The surface that this minibinder covers on a bacterial antibiotic biosynthesis monooxygenase is formed by two helical stretches and their adjoining loops. It combines small and hydrophobic side chains with several histidines and glutamates.

Target sequence: MTDEVLEHALLHVVPGHEQAFEEAFGTARGIIASVPGFRDLSLGRCLERPATYLLLVRWDSLEAHTVGFRGSAGYQEWKALLHHFYEPFPVVEHFREVSWDEADPTTRPA

Starting binder, 91 residues: SEKEAEEEVELAYRALERLKPYLTDEQKIDVALRSVKAMEFSEEQALRLLDLVFEKTGPSPANYLSLRKKYEGDKFLGKVIKEFLKNNGSQ

Modelled complex:
């Protein structure tokens, strides 16, 4: 069993700033991708609400995101690039995959 | 420290510079004001960032008038805009 989590946020970008946001996010991808415990991300644009984006980020653990990334120098650059775009500021939540393979091969000695 | 505060301002300014091909002059000023809030800048840091943006875009009261109205309900940003205009214009 891994501690892997999925970070989820709906990003409400100030209307009219969508192109600038997407360009800034392209730069920001490089920052977050270098963080220990980062696995991957995707950014999707809502078809019904074109200034809203779905951010999904996979992390090795909750702490890789909430302590590691958020405590890093890279996070300050991430904030500078992206946070000014959001109105309101997003609700960030984390999810762990539900598993139905109950023969748990990940049990380890203490 | 004063050095760390200046480094944060430079980081925000460099982020803005990457966006300038995609933004109008009014949008650049608005992004700077929004960056002040997002980065939780002091008044001194905020005025410093606006000085850097002003230097590149030049004086334009029209660009600041709509933003002054937009942020009149935000005590801090409203104050920052007023102080910036006072320091960079004759009234």
């Amino acid at each position: 069993m891994t501690d892997e989590v999925l970070e989820h946020a709906l990003l409400h970008v100030v209307p009219g700033h969508e192109q600038a946001f997407e360009e800034a996010f392209g730069t920001a991808r490089g920052i977050i991708a270098s963080v220990p415990g980062f696995r991957d991300l995707s950014l999707g644009r809502c078809l019904e609400r074109p200034a809203t984006y779905l951010l999904l980020v996979r992390w090795d653990s909750l702490e890789a995101h909430t302590v590691g990334f958020r405590g890093s120098a890279g996070y300050q650059e991430w904030k500078a690039l992206l946070h000014h775009f959001y109105e309101p500021f997003p609700v960030v939540e984390h999810f762990r995959e539900v598993s139905w393979d109950e023969a748990d091969p990940t049990t380890r000695p203490a | 420290s004063e050095k760390e505060a200046e480094e944060e301002v430079e980081l925000a300014y460099r982020a803005l510079e990457r966006l300038k091909p995609y933004l109008t002059d009014e949008q650049k000023i608005d992004v700077a004001l929004r960056s002040v809030k997002a980065m939780e800048f002091s008044e001194e840091q905020a005025l410093r960032l606006l000085d850097l943006v002003f230097e590149k875009t030049g004086p334009s009261p029209a660009n600041y008038l709509s933003l002054r109205k937009k942020y009149e309900g935000d005590k801090f940003l409203g104050k920052v805009i007023k102080e910036f205009l006072k320091n960079n214009g004759s009234q």

Binder helix 1 lies across both stretches, reaching target A20, E23, A80 and L81, while helix 2 meets target H17 and the segment from K79 to E87. All structures and effects described here are computed predictions, untested by experiment. Each step mutates the best design so far, called the parent sequence, and is compared with it.

Step 1, S35P in binder helix 2, is predicted to impair binding severely. S35 only grazes target H84, but with proline the binder cannot be placed reliably. Proline lacks a backbone amide hydrogen and probably disrupts this interface helix.

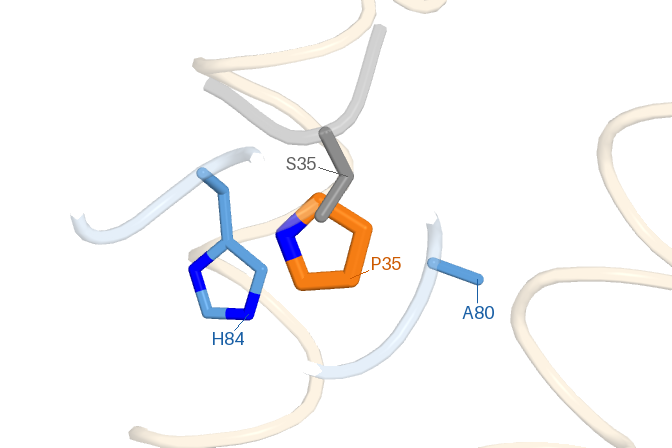
S35P beside target A80 and H84, with the old side chain gray, the new one orange and target residues blue. In every panel, a dashed line is a polar contact in that particular model; the discussion ignores those that don't recur across predictions.

Step 2 combines S35Q and A38N in helix 2 and is expected to hurt. Q35 rests against target H84 and hydrogen-bonds to the backbone of A80. N38 keeps alanine's contact with target H83, but binder M39 loses target K79. The larger side chains may shift the helix, although their effects cannot be separated here.

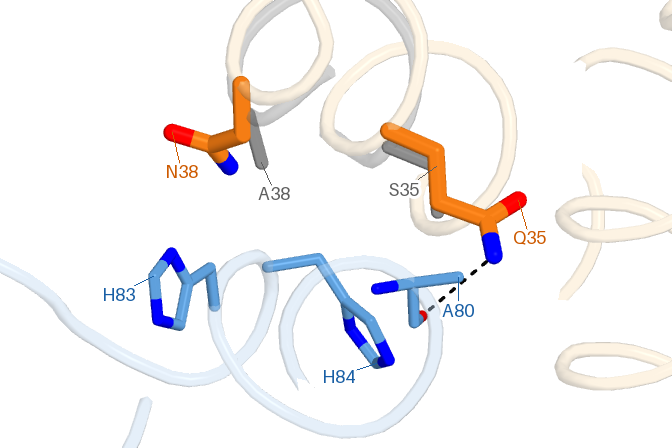
S35Q and A38N with target A80, H83 and H84.

In step 3, A15F in helix 1 is expected to reduce affinity. Alanine sits against target A80 and L81, whereas the phenylalanine variant has no dependable docked arrangement. The ring is probably too large for this close approach between helices.

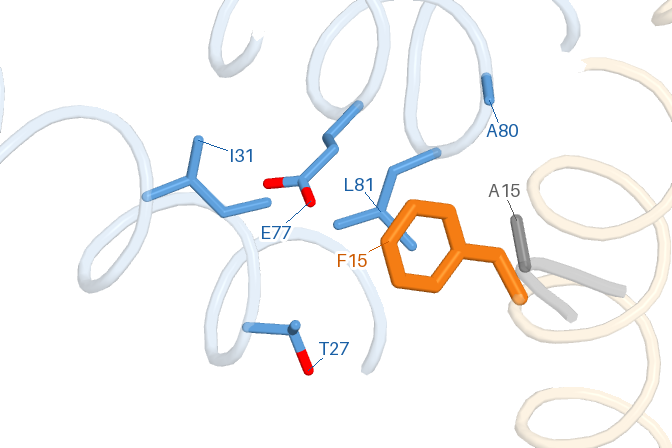
A15F with target T27, I31, E77, A80 and L81.

Step 4 introduces R34N in helix 2, which is predicted to impair binding. R34 lies against target H84, hydrogen-bonds to the backbones of H84 and Y86, and forms a salt bridge with E87. The mutant's placement is uncertain, but short, neutral asparagine is unlikely to reproduce that network.

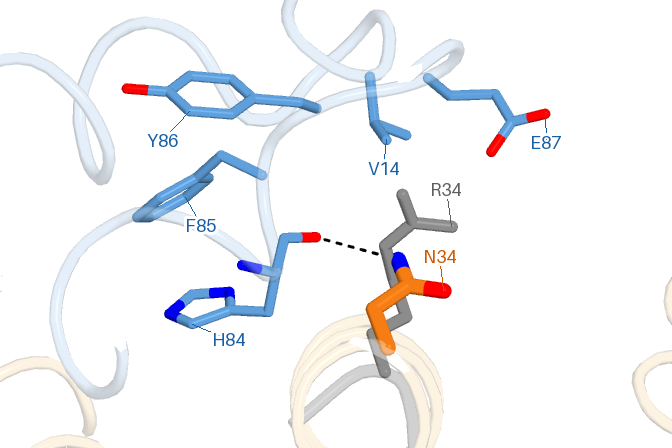
R34N with target V14, H84, F85, Y86 and E87.

M39Q, further along helix 2, is expected to hurt in step 5. Methionine covers target K79 and A80, while glutamine only brushes A80. A polar amide appears to be a poor substitute against alanine and the hydrocarbon portion of lysine.

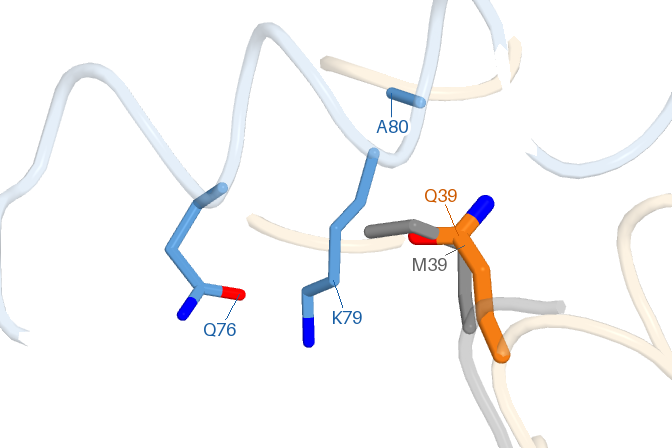
M39Q with target Q76, K79 and A80.

Step 6 pairs K3E in helix 1 with T57L in a loop and is predicted to improve binding. Neither position touches the target consistently before or after, so the contacts do not explain the gain, and neither mutation can be credited alone. Both enter the parent sequence.

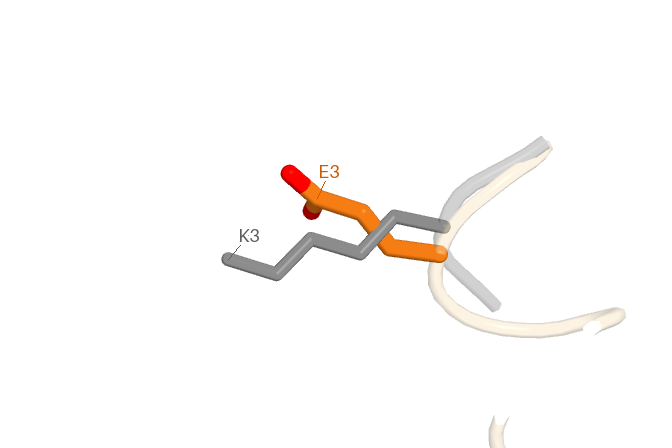
K3E, with no target residue near enough to draw.

In step 7, A38N alone is expected to reduce affinity sharply. As in step 2, asparagine retains the contact with target H83 while binder M39 loses target K79. This suggests that a small residue at position 38 lets the neighbouring methionine settle onto the target.

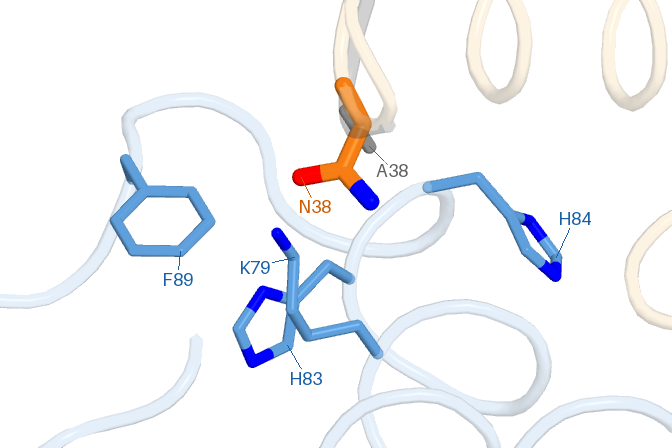
A38N with target K79, H83, H84 and F89.

Step 8 makes A15Y, which is expected to hurt considerably. Tyrosine keeps alanine's contacts with target A80 and L81 and adds packing and a hydrogen bond with E77. Binder L11 also reaches target A80. The added contacts do not account for the result; as with phenylalanine, accommodating the ring may be costly.

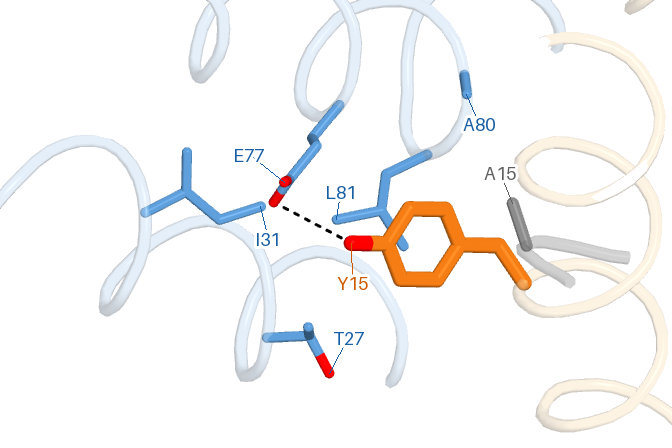
A15Y with target T27, I31, E77, A80 and L81.

Q27H and R34S, both in helix 2, are together predicted to impair binding severely in step 9. In the parent sequence, Q27 meets target H17, and R34 touches target V14 alongside its network with H84, Y86 and E87. The double mutant yields no trustworthy complex. Loss of arginine is a plausible cause given step 4, but Q27H may contribute.

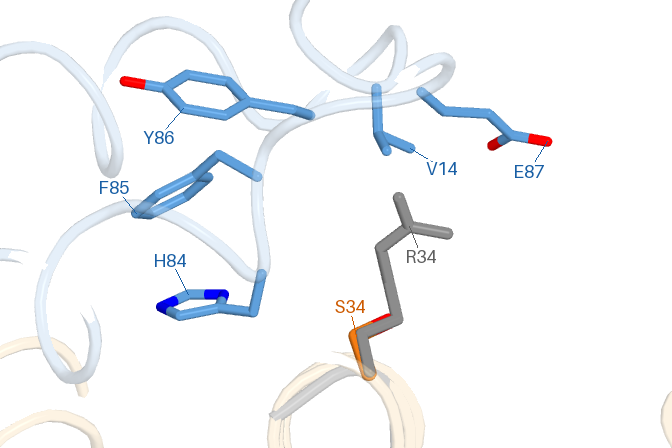
R34S with target V14, H84, F85, Y86 and E87.

Step 10, R34K, is expected to reduce affinity greatly. Lysine preserves the salt bridge to target E87 and the packing against H84, but loses V14 and the backbone hydrogen bonds to H84 and Y86. Binder M39 also parts from target K79. Positive charge thus seems insufficient, and the site probably needs arginine's flat guanidinium group, which can bridge several acceptors.

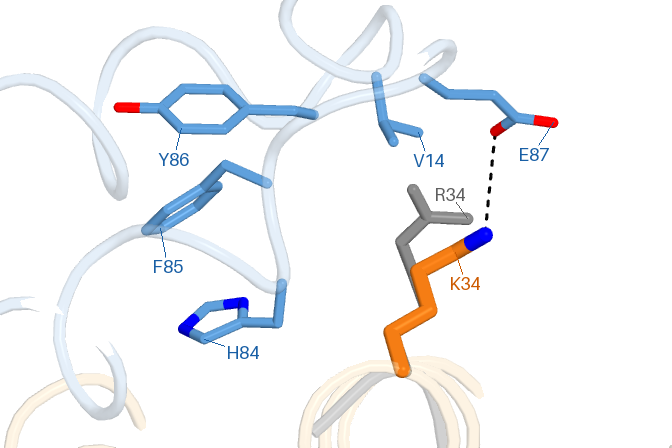
R34K with target V14, H84, F85, Y86 and E87.

In step 11, V31A in helix 2 is expected to enhance affinity. Valine presses against target H84, which alanine only skims. Meanwhile, binder L23 gains contacts with target H17 and A20, and R34 adds packing against target E87. Less bulk may let the surrounding residues seat better. V31A is carried forward.

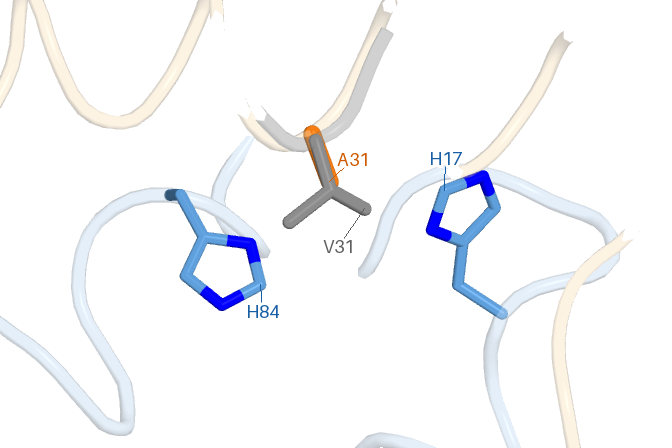
V31A with target H17 and H84.

Step 12 introduces A15I and is predicted to impair binding. Like alanine, isoleucine contacts target A80 and L81. Binder L19 gains target E23 and A24, while S35 loses target H84. The branched side chain may tilt the binder, which would mean that the difficulty at position 15 extends beyond aromatic rings.

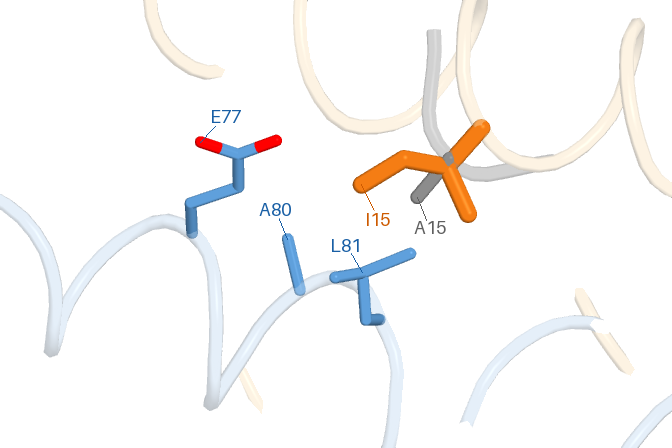
A15I with target E77, A80 and L81.

Combining A15Y with A38H in step 13 is expected to hurt substantially. Y15 again adds a hydrogen bond to target E77, and H38 stays against target H83. Binder L19 and A31 gain packing with target A24 and H84, respectively, but R34, S35 and M39 lose theirs with target E87, H84 and K79. Helix 2 may be displaced. Since A15Y was already unfavorable alone, the share of A38H is unclear.

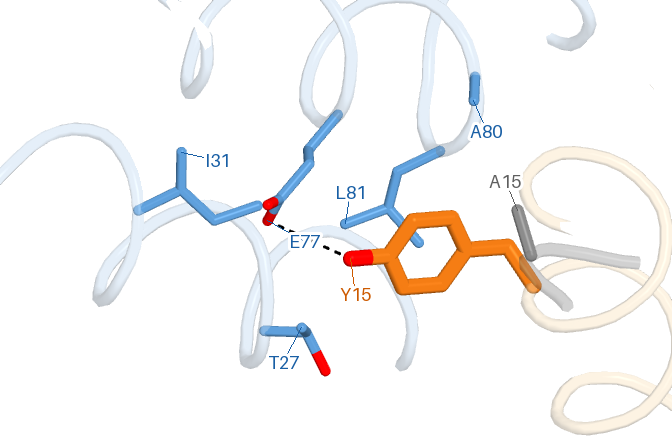
A15Y with target T27, I31, E77, A80 and L81.

Step 14, L67M in helix 4, is predicted to leave binding essentially unchanged. Neither side chain makes a lasting contact with the target, although binder L19 picks up target A24. A conservative exchange outside the interface appears to be tolerated, and the parent sequence keeps L67.

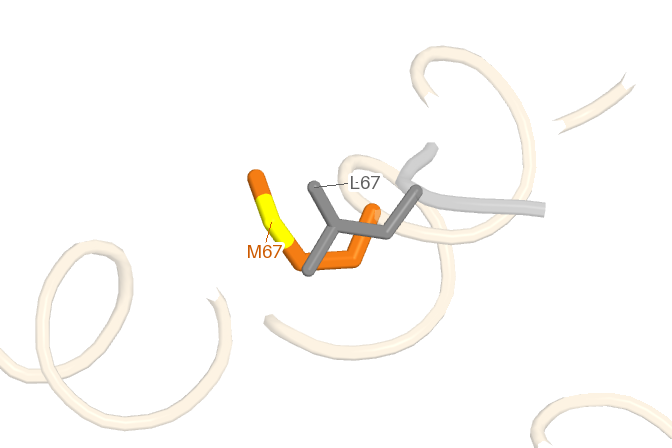
L67M, with no target residue near enough to draw.

In step 15, I29A in helix 2 is expected to help. Neither isoleucine nor alanine engages the target steadily at this position, so the contacts offer no explanation. The mutation joins the parent sequence.

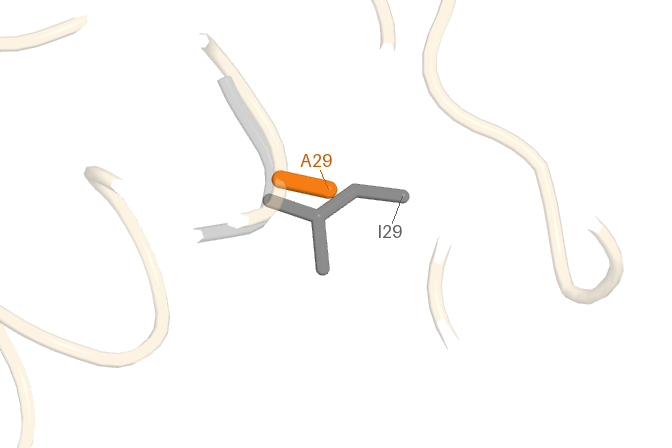
I29A, with no target residue near enough to draw.

Step 16 pairs A31L in helix 2 with K79F in binder helix 5 and is predicted to impair binding strongly. A31 lightly touches target H17 and H84, whereas leucine lies against both and reaches F85. Binder L23 loses target H17, and S35 trades its packing against target H84 for a hydrogen bond. Binder position 79 has no persistent target contact in either form. Crowding at position 31 would agree with step 11, but an effect of K79F cannot be excluded.

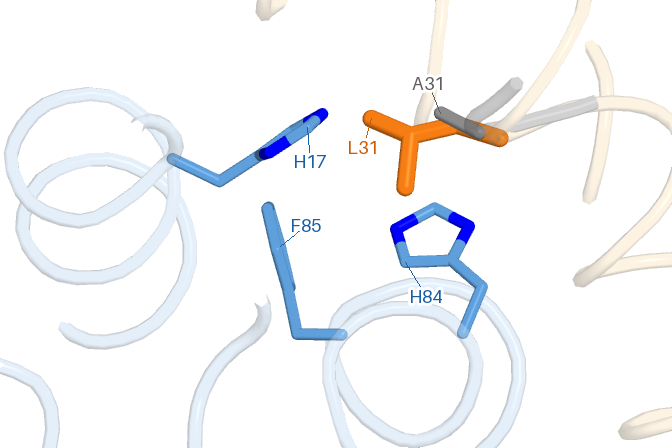
A31L with target H17, H84 and F85.

The best design overall carries K3E, I29A, V31A and T57L. It is predicted to bind far better than the starting design, and its interface is modelled with confidence.

Final sequence: SEEEAEEEVELAYRALERLKPYLTDEQKADAALRSVKAMEFSEEQALRLLDLVFEKLGPSPANYLSLRKKYEGDKFLGKVIKEFLKNNGSQ

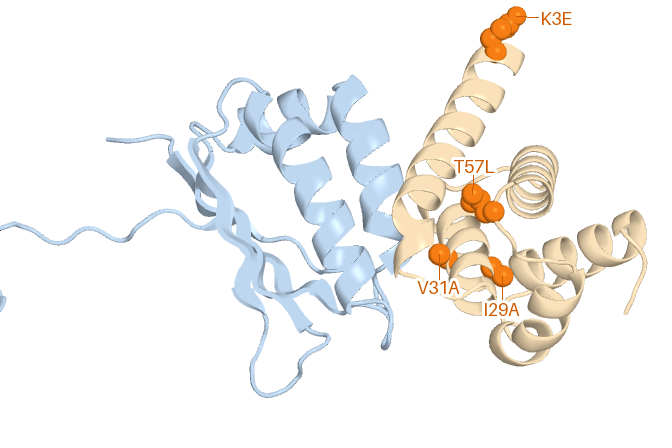
The final complex, with the target pale blue, the binder pale orange and the side chains changed by K3E, I29A, V31A and T57L as orange spheres.

For this target, the predictions favor an arginine at binder position 34, able to reach both target E87 and the backbones of H84 and Y86. They also favor a flexible hydrophobic residue such as M39 over target K79 and A80. Binder L11, L19 and L23 supply further packing, Y22 hydrogen-bonds to target E23, and Q27 to the backbone of target G16, although none of these was varied alone.

Between these larger residues, the predictions favor small ones: alanine at binder position 15 against target A80 and L81, alanines at 31 and 38 by the target histidines, and serine at 35. They argue against proline at 35, an amide at 38 or 39, any shortening of R34, and extra bulk at 15 and probably 31, even when the larger side chain adds contacts.